# Tuning a nanobody against a TfoX N-terminal domain

The starting design is a 124-residue nanobody that rests against a largely helical, acidic face of a TfoX N-terminal domain-containing protein from Rhodobacterales. Every structure and binding effect here is a computed best guess, not a measurement.

Target: MSVSDDEIAHVYEVFDAIGGLSHRKMMGGASFYCEGQIFAILSSDGRIFLKAKGPFAESLAAEGSTKFEMEGGRGMHYWTLPDAALDDPDLAADWGRRALAAL

Starting binder: QVQLVETGGGLVQPGGSLRLSCTASGFTFSEYLMNWVRQAPGKGLEWLSLITASGRSTLYADSVKGRFTISRDNAKNTLYLQMNSLQPDDTAVYFCARRDRLRRGGRRYSISHWGQGTQVTVSS

In silico complex, binder last:
Amino acid sequence: MSVSDDEIAHVYEVFDAIGGLSHRKMMGGASFYCEGQIFAILSSDGRIFLKAKGPFAESLAAEGSTKFEMEGGRGMHYWTLPDAALDDPDLAADWGRRALAAL
Amino acid sequence: QVQLVETGGGLVQPGGSLRLSCTASGFTFSEYLMNWVRQAPGKGLEWLSLITASGRSTLYADSVKGRFTISRDNAKNTLYLQMNSLQPDDTAVYFCARRDRLRRGGRRYSISHWGQGTQVTVSS
């Protein structure tokens, strides 16, 4: 198991303002849901990513977010949560709600 | 100065219930994720449950899921643990614990403040 309970607790702290959160442990990480809709993942190295494509992903890129990359060049539609949001729950909730609205 | 004071422990028979309370002072309680942990005789610390600052999210260890319920009252600066269906293996000192926020480039573990604990003994 790659991620710790402390790292999972951290994601609940980051997105506490959203409500309705749940998670599922996965080999190498965890996935996070709001009312059954996946919107974020926690990677094995402890980084938090938002599900994003199209214009929303471009907004994240403009804030310095980078795309989750897999070996073999096959990409997933997940981009890092902007660094500023890691210490600002209201900002993190804003980004998380935008991810949910873009689904 | 941060203080956490647990109350509500005691002796109960198997199958019984107890409600633990933890009164917090010296910090803005409503801004912190809180935990319950326990230490059985001769054993290390076992994490049991957490509740987020707002109270919107809770998590439980598999060993207590379905039997224990964590809650908080931010207006009273109090954390609670309702324990039902207690068994002898639940015998331990129970602590409430404050999780500090992670800082950029900081520690992975953030539990830094603990109460003195309250003894729970489950015995026939």
């Amino acid at each position: 198991m790659s991620v710790s309970d402390d790292e999972i607790a951290h994601v609940y702290e980051v997105f506490d303002a959203i409500g309705g959160l749940s998670h599922r442990k996965m080999m190498g990480g965890a996935s996070f849901y709001c009312e059954g809709q996946i919107f974020a993942i926690l990677s094995s190295d402890g980084r938090i990513f938002l599900k994003a494509k199209g214009p929303f992903a471009e907004s994240l890129a403009a804030e310095g977010s980078t795309k989750f990359e897999m070996e073999g060049g096959r990409g997933m539609h997940y981009w890092t949560l902007p660094d500023a949001a890691l210490d600002d729950p209201d900002l993190a909730a804003d980004w998380g709600r935008r991810a949910l609205a873009a689904l | 100065q941060v203080q956490l004071v647990e109350t509500g422990g005691g002796l109960v028979q198997p199958g019984g219930s107890l409600r633990l309370s933890c009164t917090a002072s010296g910090f803005t309680f409503s801004e912190y994720l809180m935990n319950w942990v326990r230490q059985a005789p001769g054993k290390g610390l076992e994490w049991l449950s957490l509740i987020t600052a707002s109270g919107r999210s809770t998590l439980y260890a598999d060993s207590v899921k379905g039997r224990f319920t964590i809650s908080r009252d931010n207006a009273k600066n109090t954390l609670y643990l309702q324990m039902n269906s207690l068994q002898p293996d639940d015998t331990a000192v129970y602590f409430c614990a404050r999780r500090d926020r992670l800082r950029r480039g900081g520690r992975r573990y953030s539990i830094s403040h603990w109460g003195q604990g309250t003894q729970v003994t489950v015995s026939s």

Numbering runs sequentially along each chain, with no antibody scheme. In the binder's CDR2 loop, Thr52, Ala53 and Ser54 hydrogen-bond to target Asp16, while Ser57 and Leu59 lie against target Tyr12. Binder Leu33, in CDR1, meets target Glu13. From CDR3, Arg99 forms a salt bridge with target Asp6, and Leu102 leans on target His10.

## 1. Arg56Asn

Swap in Arg56Asn and the nanobody ends up a stronger predicted binder. The arginine in CDR2 rests against target Gly19, whereas asparagine hydrogen-bonds to the backbone of target Asp16. A short amide seems to suit this spot, where the target's helix gives way to a loop. This candidate becomes the running best.

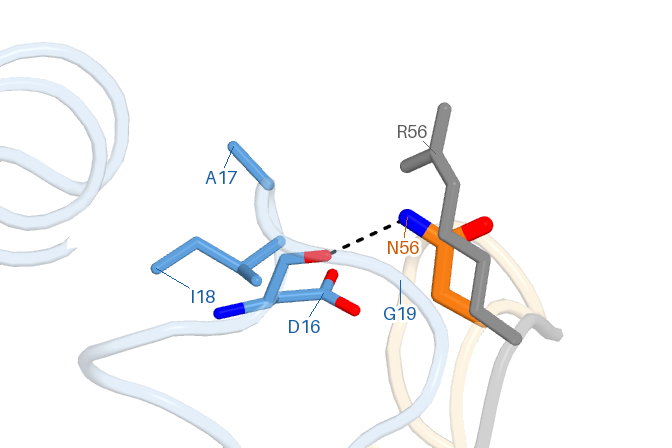
Arg56Asn, with the old side chain in gray, the new one in orange, and target residues including Asp16 and Gly19 in blue. These views use one predicted model apiece and draw its polar contacts as dashes; the text follows the consensus of the predictions, so the two can differ.

## 2. Ala53Lys

With Ala53Lys, the nanobody is predicted to bind far more loosely. Alanine only grazes target Asp16, and the lysine candidate cannot be placed reliably on the target, so there are no new contacts to read. A long side chain may crowd this part of CDR2.

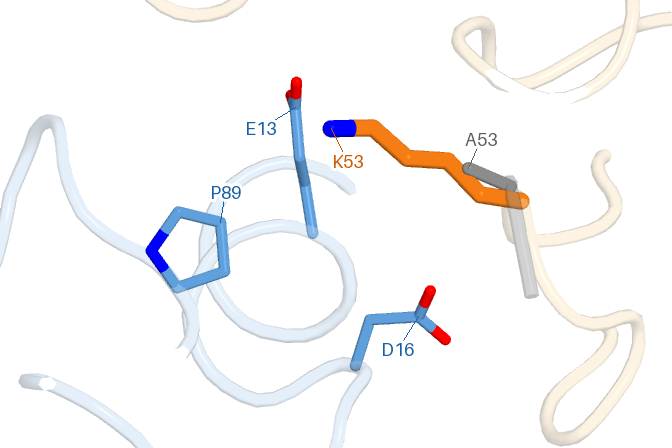
Ala53Lys with target Glu13, Asp16 and Pro89.

## 3. Leu102Phe

In the prediction, Leu102Phe renders the binder stickier toward the target. Leucine touches target His10 and Asp87; phenylalanine keeps His10 and trades Asp87 for Leu86. Binder Arg104 also settles against target Asp83 and Leu86. The broad ring plausibly fills the space between the target's helical segments better. It joins Asn56 in the running best.

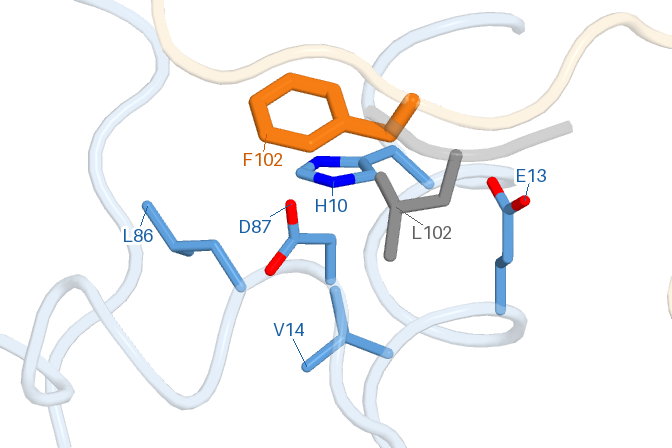
Leu102Phe with target His10, Leu86 and Asp87.

## 4. Arg99Tyr

Per the model, Arg99Tyr probably impairs recognition of the target. Arginine forms salt bridges with target Asp6 and Glu13 and hydrogen-bonds to the Asp6 backbone. Tyrosine hydrogen-bonds to Asp6 and lies against it and target Ala9, but carries no charge. New contacts from binder Leu33 and Ala53 apparently cannot make up for the lost charge pairing.

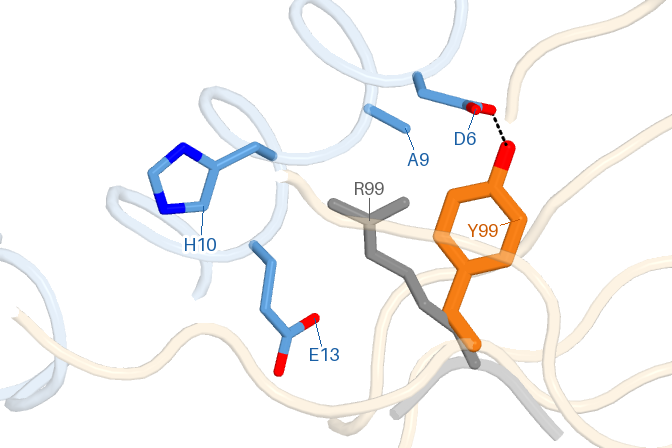
Arg99Tyr with target Asp6, Ala9 and Glu13.

## 5. Ser54Glu

Swap in Ser54Glu and the predicted result is a far weaker binder. Serine hydrogen-bonds to target Asp16 through both its backbone and its hydroxyl. With glutamate, no trustworthy binding arrangement emerges. Repulsion between the new carboxylate and Asp16 is a likely cause.

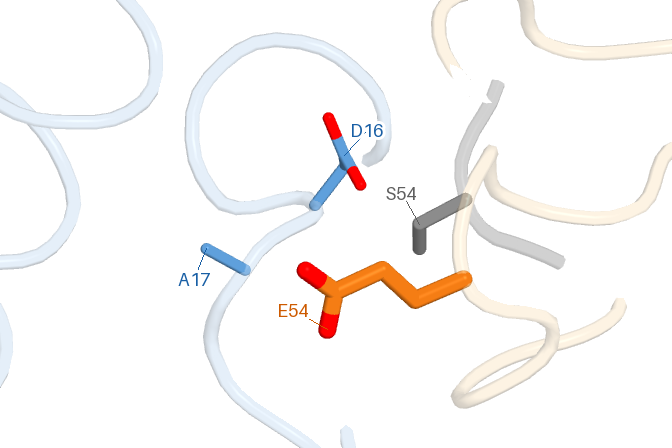
Ser54Glu with target Asp16 and Ala17.

## 6. Phe102His

As for Phe102His, the modelled nanobody binds more loosely. Phenylalanine sits against target His10 and Leu86, while histidine merely brushes target Asp87. Binder Leu50 gains target Ala9, but binder Arg104 loses its packing against target Asp83 and Leu86. A smaller, more polar ring seems a poor substitute.

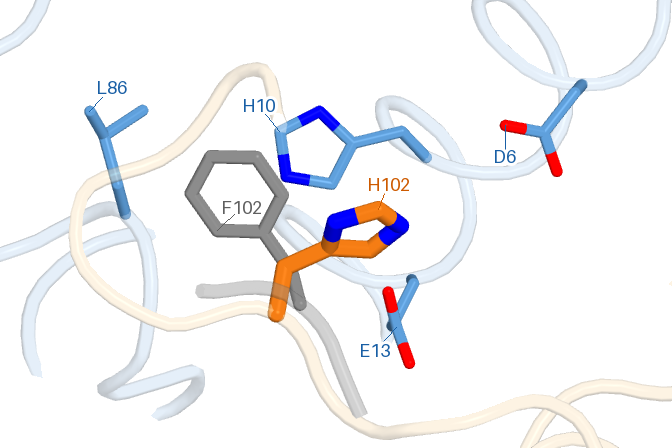
Phe102His with target His10, Glu13 and Leu86.

## 7. Phe102Ile

Phe102Ile is predicted to render the binder less sticky. Isoleucine keeps the contact with target His10 but misses Leu86, and binder Arg104 loses its salt bridge to target Asp87. Hydrophobicity alone appears insufficient, with the ring's reach and flat shape probably mattering too.

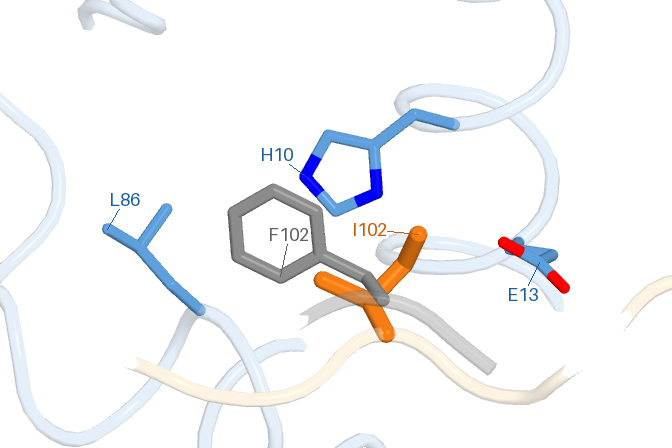
Phe102Ile with target His10, Glu13 and Leu86.

## 8. Arg107Asn

Per the model, Arg107Asn probably leaves recognition of the target intact. Neither side chain makes a lasting target contact from this CDR3 position, which suggests that a positive charge away from the interface adds little. The running best keeps its arginine.

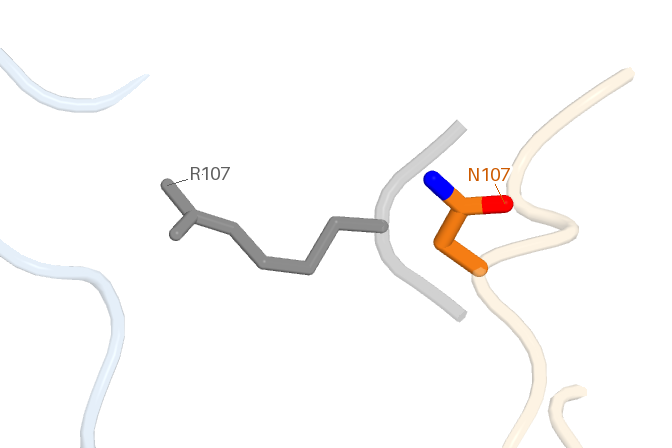
Arg107Asn, with the old binder laid onto the new pose and no target residue near enough to draw.

## 9. Ser54Gly

Put in Ser54Gly and the nanobody comes out a far weaker binder in the model. Glycine preserves the backbone hydrogen bond to target Asp16 but has no hydroxyl to supply the side-chain bond. It may also make the loop floppier. A new hydrogen bond from binder Asn56 to Asp16 does not rescue the candidate.

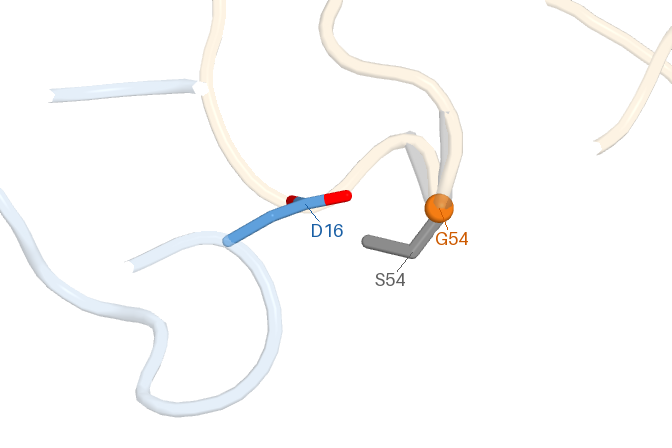
Ser54Gly with target Asp16.

## 10. Ser54Asn

With Ser54Asn, the predicted grip on the target is looser. Asparagine keeps the backbone bond to target Asp16, but its side chain only rests against the aspartate that serine's hydroxyl bonds to. That loss seems to outweigh new contacts from binder Leu59 to target Ala9 and from binder Arg104 to target Asp87.

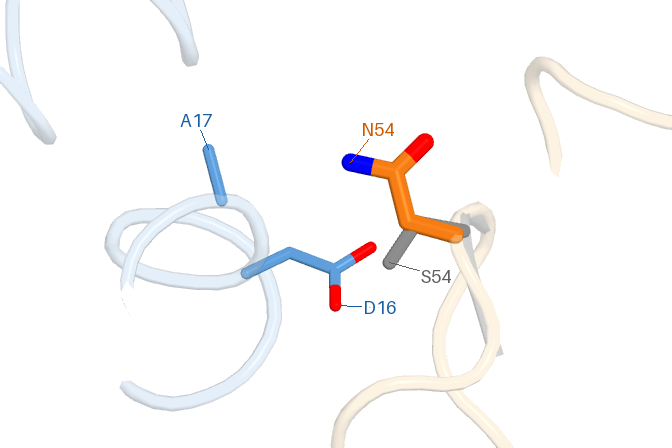
Ser54Asn with target Asp16 and Ala17.

## 11. Ala53Arg

In the model, Ala53Arg renders the binder far less sticky. Arginine retains alanine's backbone bond to target Asp16, adds a salt bridge to it and reaches target Pro89. However, the backbone of binder Ser54 and the side chain of binder Asn56 both lose their hydrogen bonds to Asp16. As with lysine, bulk here probably disturbs the loop more than a complementary charge can repay.

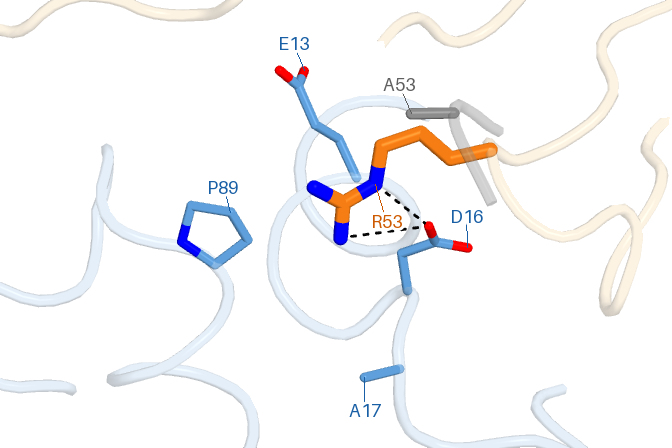
Ala53Arg with target Asp16, Ala17 and Pro89.

## 12. Asn56Ile

According to the model, Asn56Ile probably impairs recognition. Isoleucine lies against target Ala17, but its hydrocarbon side chain cannot replace asparagine's hydrogen bond to the backbone of target Asp16. Together with the original arginine, this suggests that simple packing here is worth less than a short polar group.

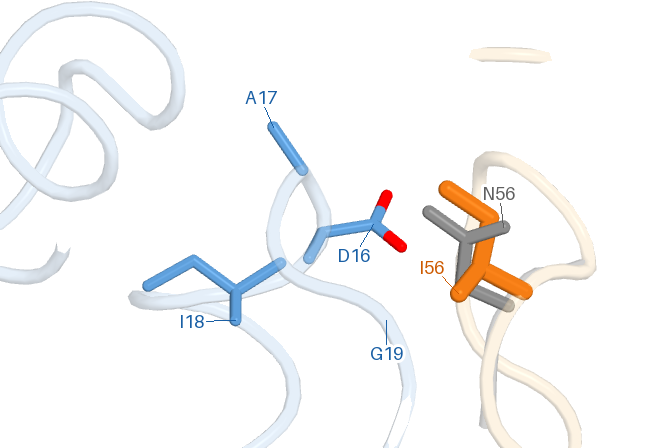
Asn56Ile with target Asp16, Ala17 and Gly19.

## 13. Arg101Tyr

Swap in Arg101Tyr and the expected result is a weaker binder. Arginine only skims target Glu13, whereas tyrosine presses against target Asp6 and His10, and the nanobody shifts position. Binder Leu50 gains target Ala9, but binder Arg99 loses its bonds to Glu13 and the Asp6 backbone, and binder Phe102 leaves His10. The new ring seems to displace more useful interactions.

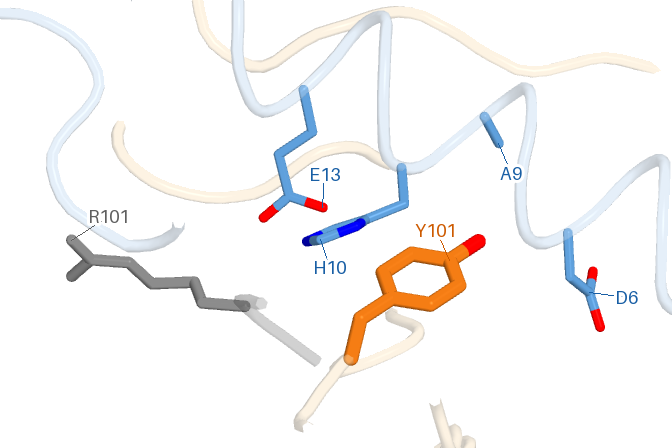
Arg101Tyr with target Asp6, His10 and Glu13, the old binder laid onto the new pose.

## 14. Ser54Tyr

As for Ser54Tyr, this candidate is predicted to bind much like the running best. Tyrosine keeps the backbone bond to target Asp16 and gives up serine's side-chain bond. In exchange, it lies along target Asp16 and Ala17 and hydrogen-bonds to target Asp90. The trade looks roughly even, and serine stays.

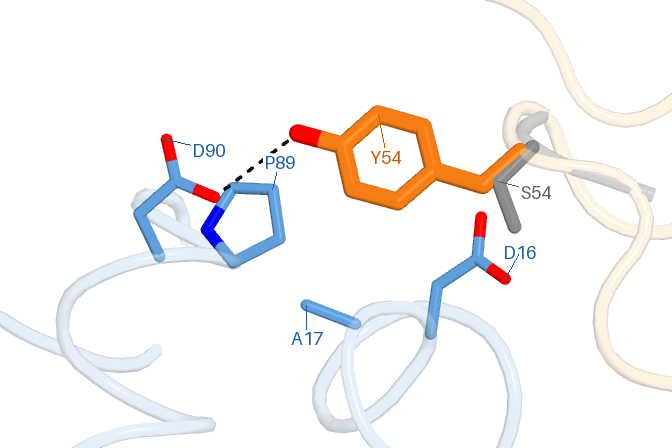
Ser54Tyr with target Asp16, Ala17 and Asp90.

## 15. Phe102Pro

In the prediction, Phe102Pro leaves the binder less sticky. Proline still touches target His10 but falls short of Leu86. Binder Arg99 gains packing against target Glu13, while binder Arg104 loses its packing against target Asp83 and Leu86 and its salt bridge to Asp87. The residue at 102 again appears to influence how Arg104 sits.

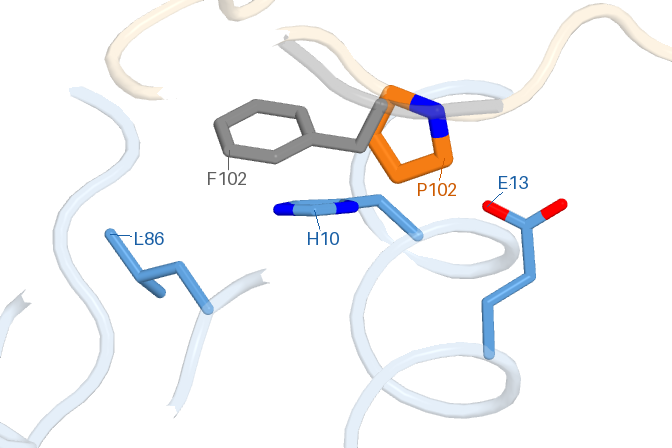
Phe102Pro with target His10, Glu13 and Leu86.

## 16. Asp100Arg

Per the model, Asp100Arg probably impairs recognition of the target. Aspartate makes only glancing contact with target Glu13, and arginine finds no consistent partner despite the acidic surface. The contacts do not explain this result, though an effect on the shape of CDR3 is possible.

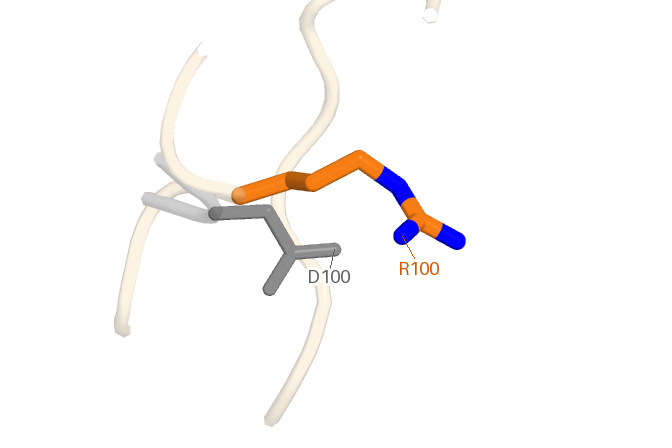
Asp100Arg, with no target residue close enough to draw.

## 17. Leu59Ser

Swap in Leu59Ser and the nanobody ends up a stronger binder in the prediction. Both side chains touch target Tyr12, so the contact changes lie elsewhere. Binder Leu33 and Leu50 now reach Tyr12, and Leu50 also meets target Ala9. Meanwhile, binder Asn56 loses its bond to the target Asp16 backbone, and binder Arg99 loses its bonds to target Glu13 and the Asp6 backbone.

A smaller residue at this end of CDR2 may let its neighbours close around the tyrosine, repaying those polar losses. Ser59 joins Asn56 and Phe102 in the running best.

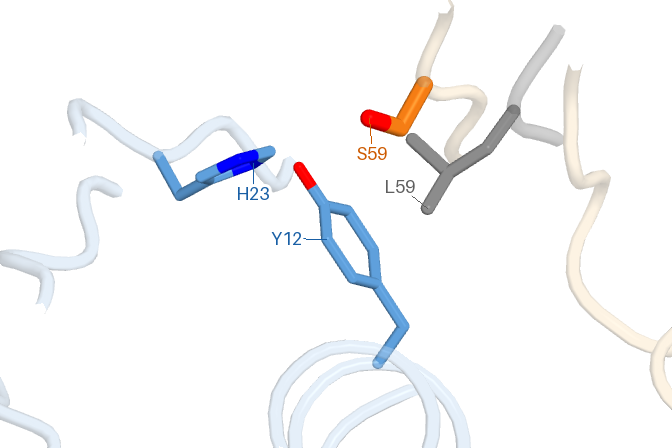
Leu59Ser with target Tyr12 and His23.

## 18. Arg104Leu

With Arg104Leu, the nanobody is predicted to bind far more loosely. This CDR3 arginine stretches across target Asp83, Leu86 and Asp87, hydrogen-bonding to the Asp83 backbone and holding Asp87 through both a salt bridge and its own backbone. Leucine scarcely reaches Asp87. Binder Phe102 also loses target Glu13 and Asp87, and binder Leu33 loses target Tyr12. Arginine's length and charge probably both help anchor the loop.

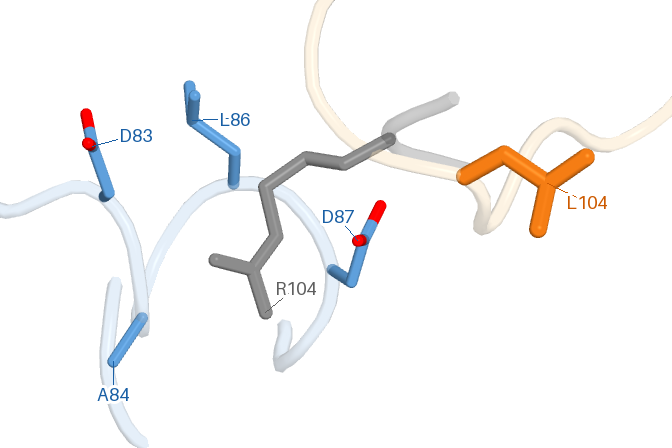
Arg104Leu with target Asp83, Leu86 and Asp87.

## 19. Phe102Pro, with Ser59 in place

On the current running best, Phe102Pro renders the modelled binder far less sticky. Phenylalanine here contacts target His10, Leu86 and Asp87, and its backbone hydrogen-bonds to target Glu13. Proline, which has no backbone NH to donate, keeps only His10. Binder Arg104 also loses its hold on target Asp83 and its backbone bond to Asp87. The penalty is larger than in candidate 15, perhaps because there is now more to lose.

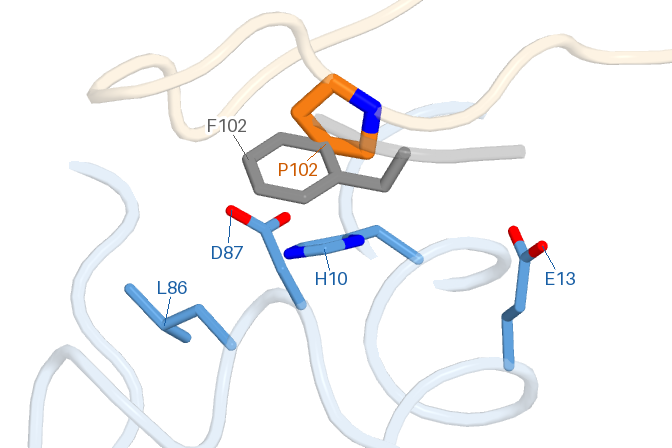
Phe102Pro with target His10, Glu13, Leu86 and Asp87.

## What this target wants from a binder

The best design overall is candidate 17, carrying Arg56Asn + Leu59Ser + Leu102Phe. It is predicted to bind far better than the start, with a confidently modelled interface.

Final binder: QVQLVETGGGLVQPGGSLRLSCTASGFTFSEYLMNWVRQAPGKGLEWLSLITASGNSTSYADSVKGRFTISRDNAKNTLYLQMNSLQPDDTAVYFCARRDRFRRGGRRYSISHWGQGTQVTVSS

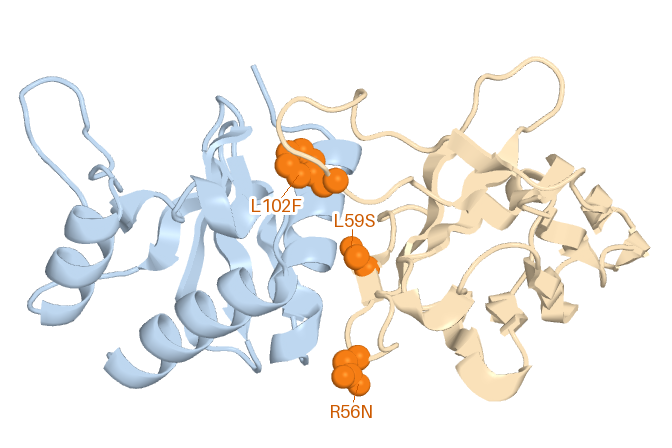
The whole final complex, with the target in pale blue, the binder in pale orange and the side chains that differ from the start as orange spheres.

Around target Asp16, the predictions favor a compact loop of hydrogen-bond donors, supplied by binder Thr52, Ala53 and Ser54. Position 53 does best kept small. At 54, serine's hydroxyl is useful and tyrosine can match it, apparently through other contacts, while asparagine, glycine and glutamate fall short. Position 56 prefers asparagine to arginine or isoleucine, although in the final design its hydrogen bond runs backbone to backbone with target Gly20.

Around target Tyr12, the predictions favor a small serine at binder position 59, with binder Leu33 and Leu50 providing hydrophobic contact. Between target His10 and Leu86, they favor a large nonpolar ring at binder position 102, where phenylalanine beats leucine, isoleucine, histidine and proline. Binder Tyr109 also lies along the target's helix from Asp6 to Glu13, though no candidate tests it.

Positive charge is favored where it has a well-placed partner: binder Arg99 with target Asp6, and binder Arg104 with target Asp87. The predictions argue against removing those arginines, adding long basic side chains at binder positions 53 or 100, putting tyrosine at 101, or placing an acid beside target Asp16.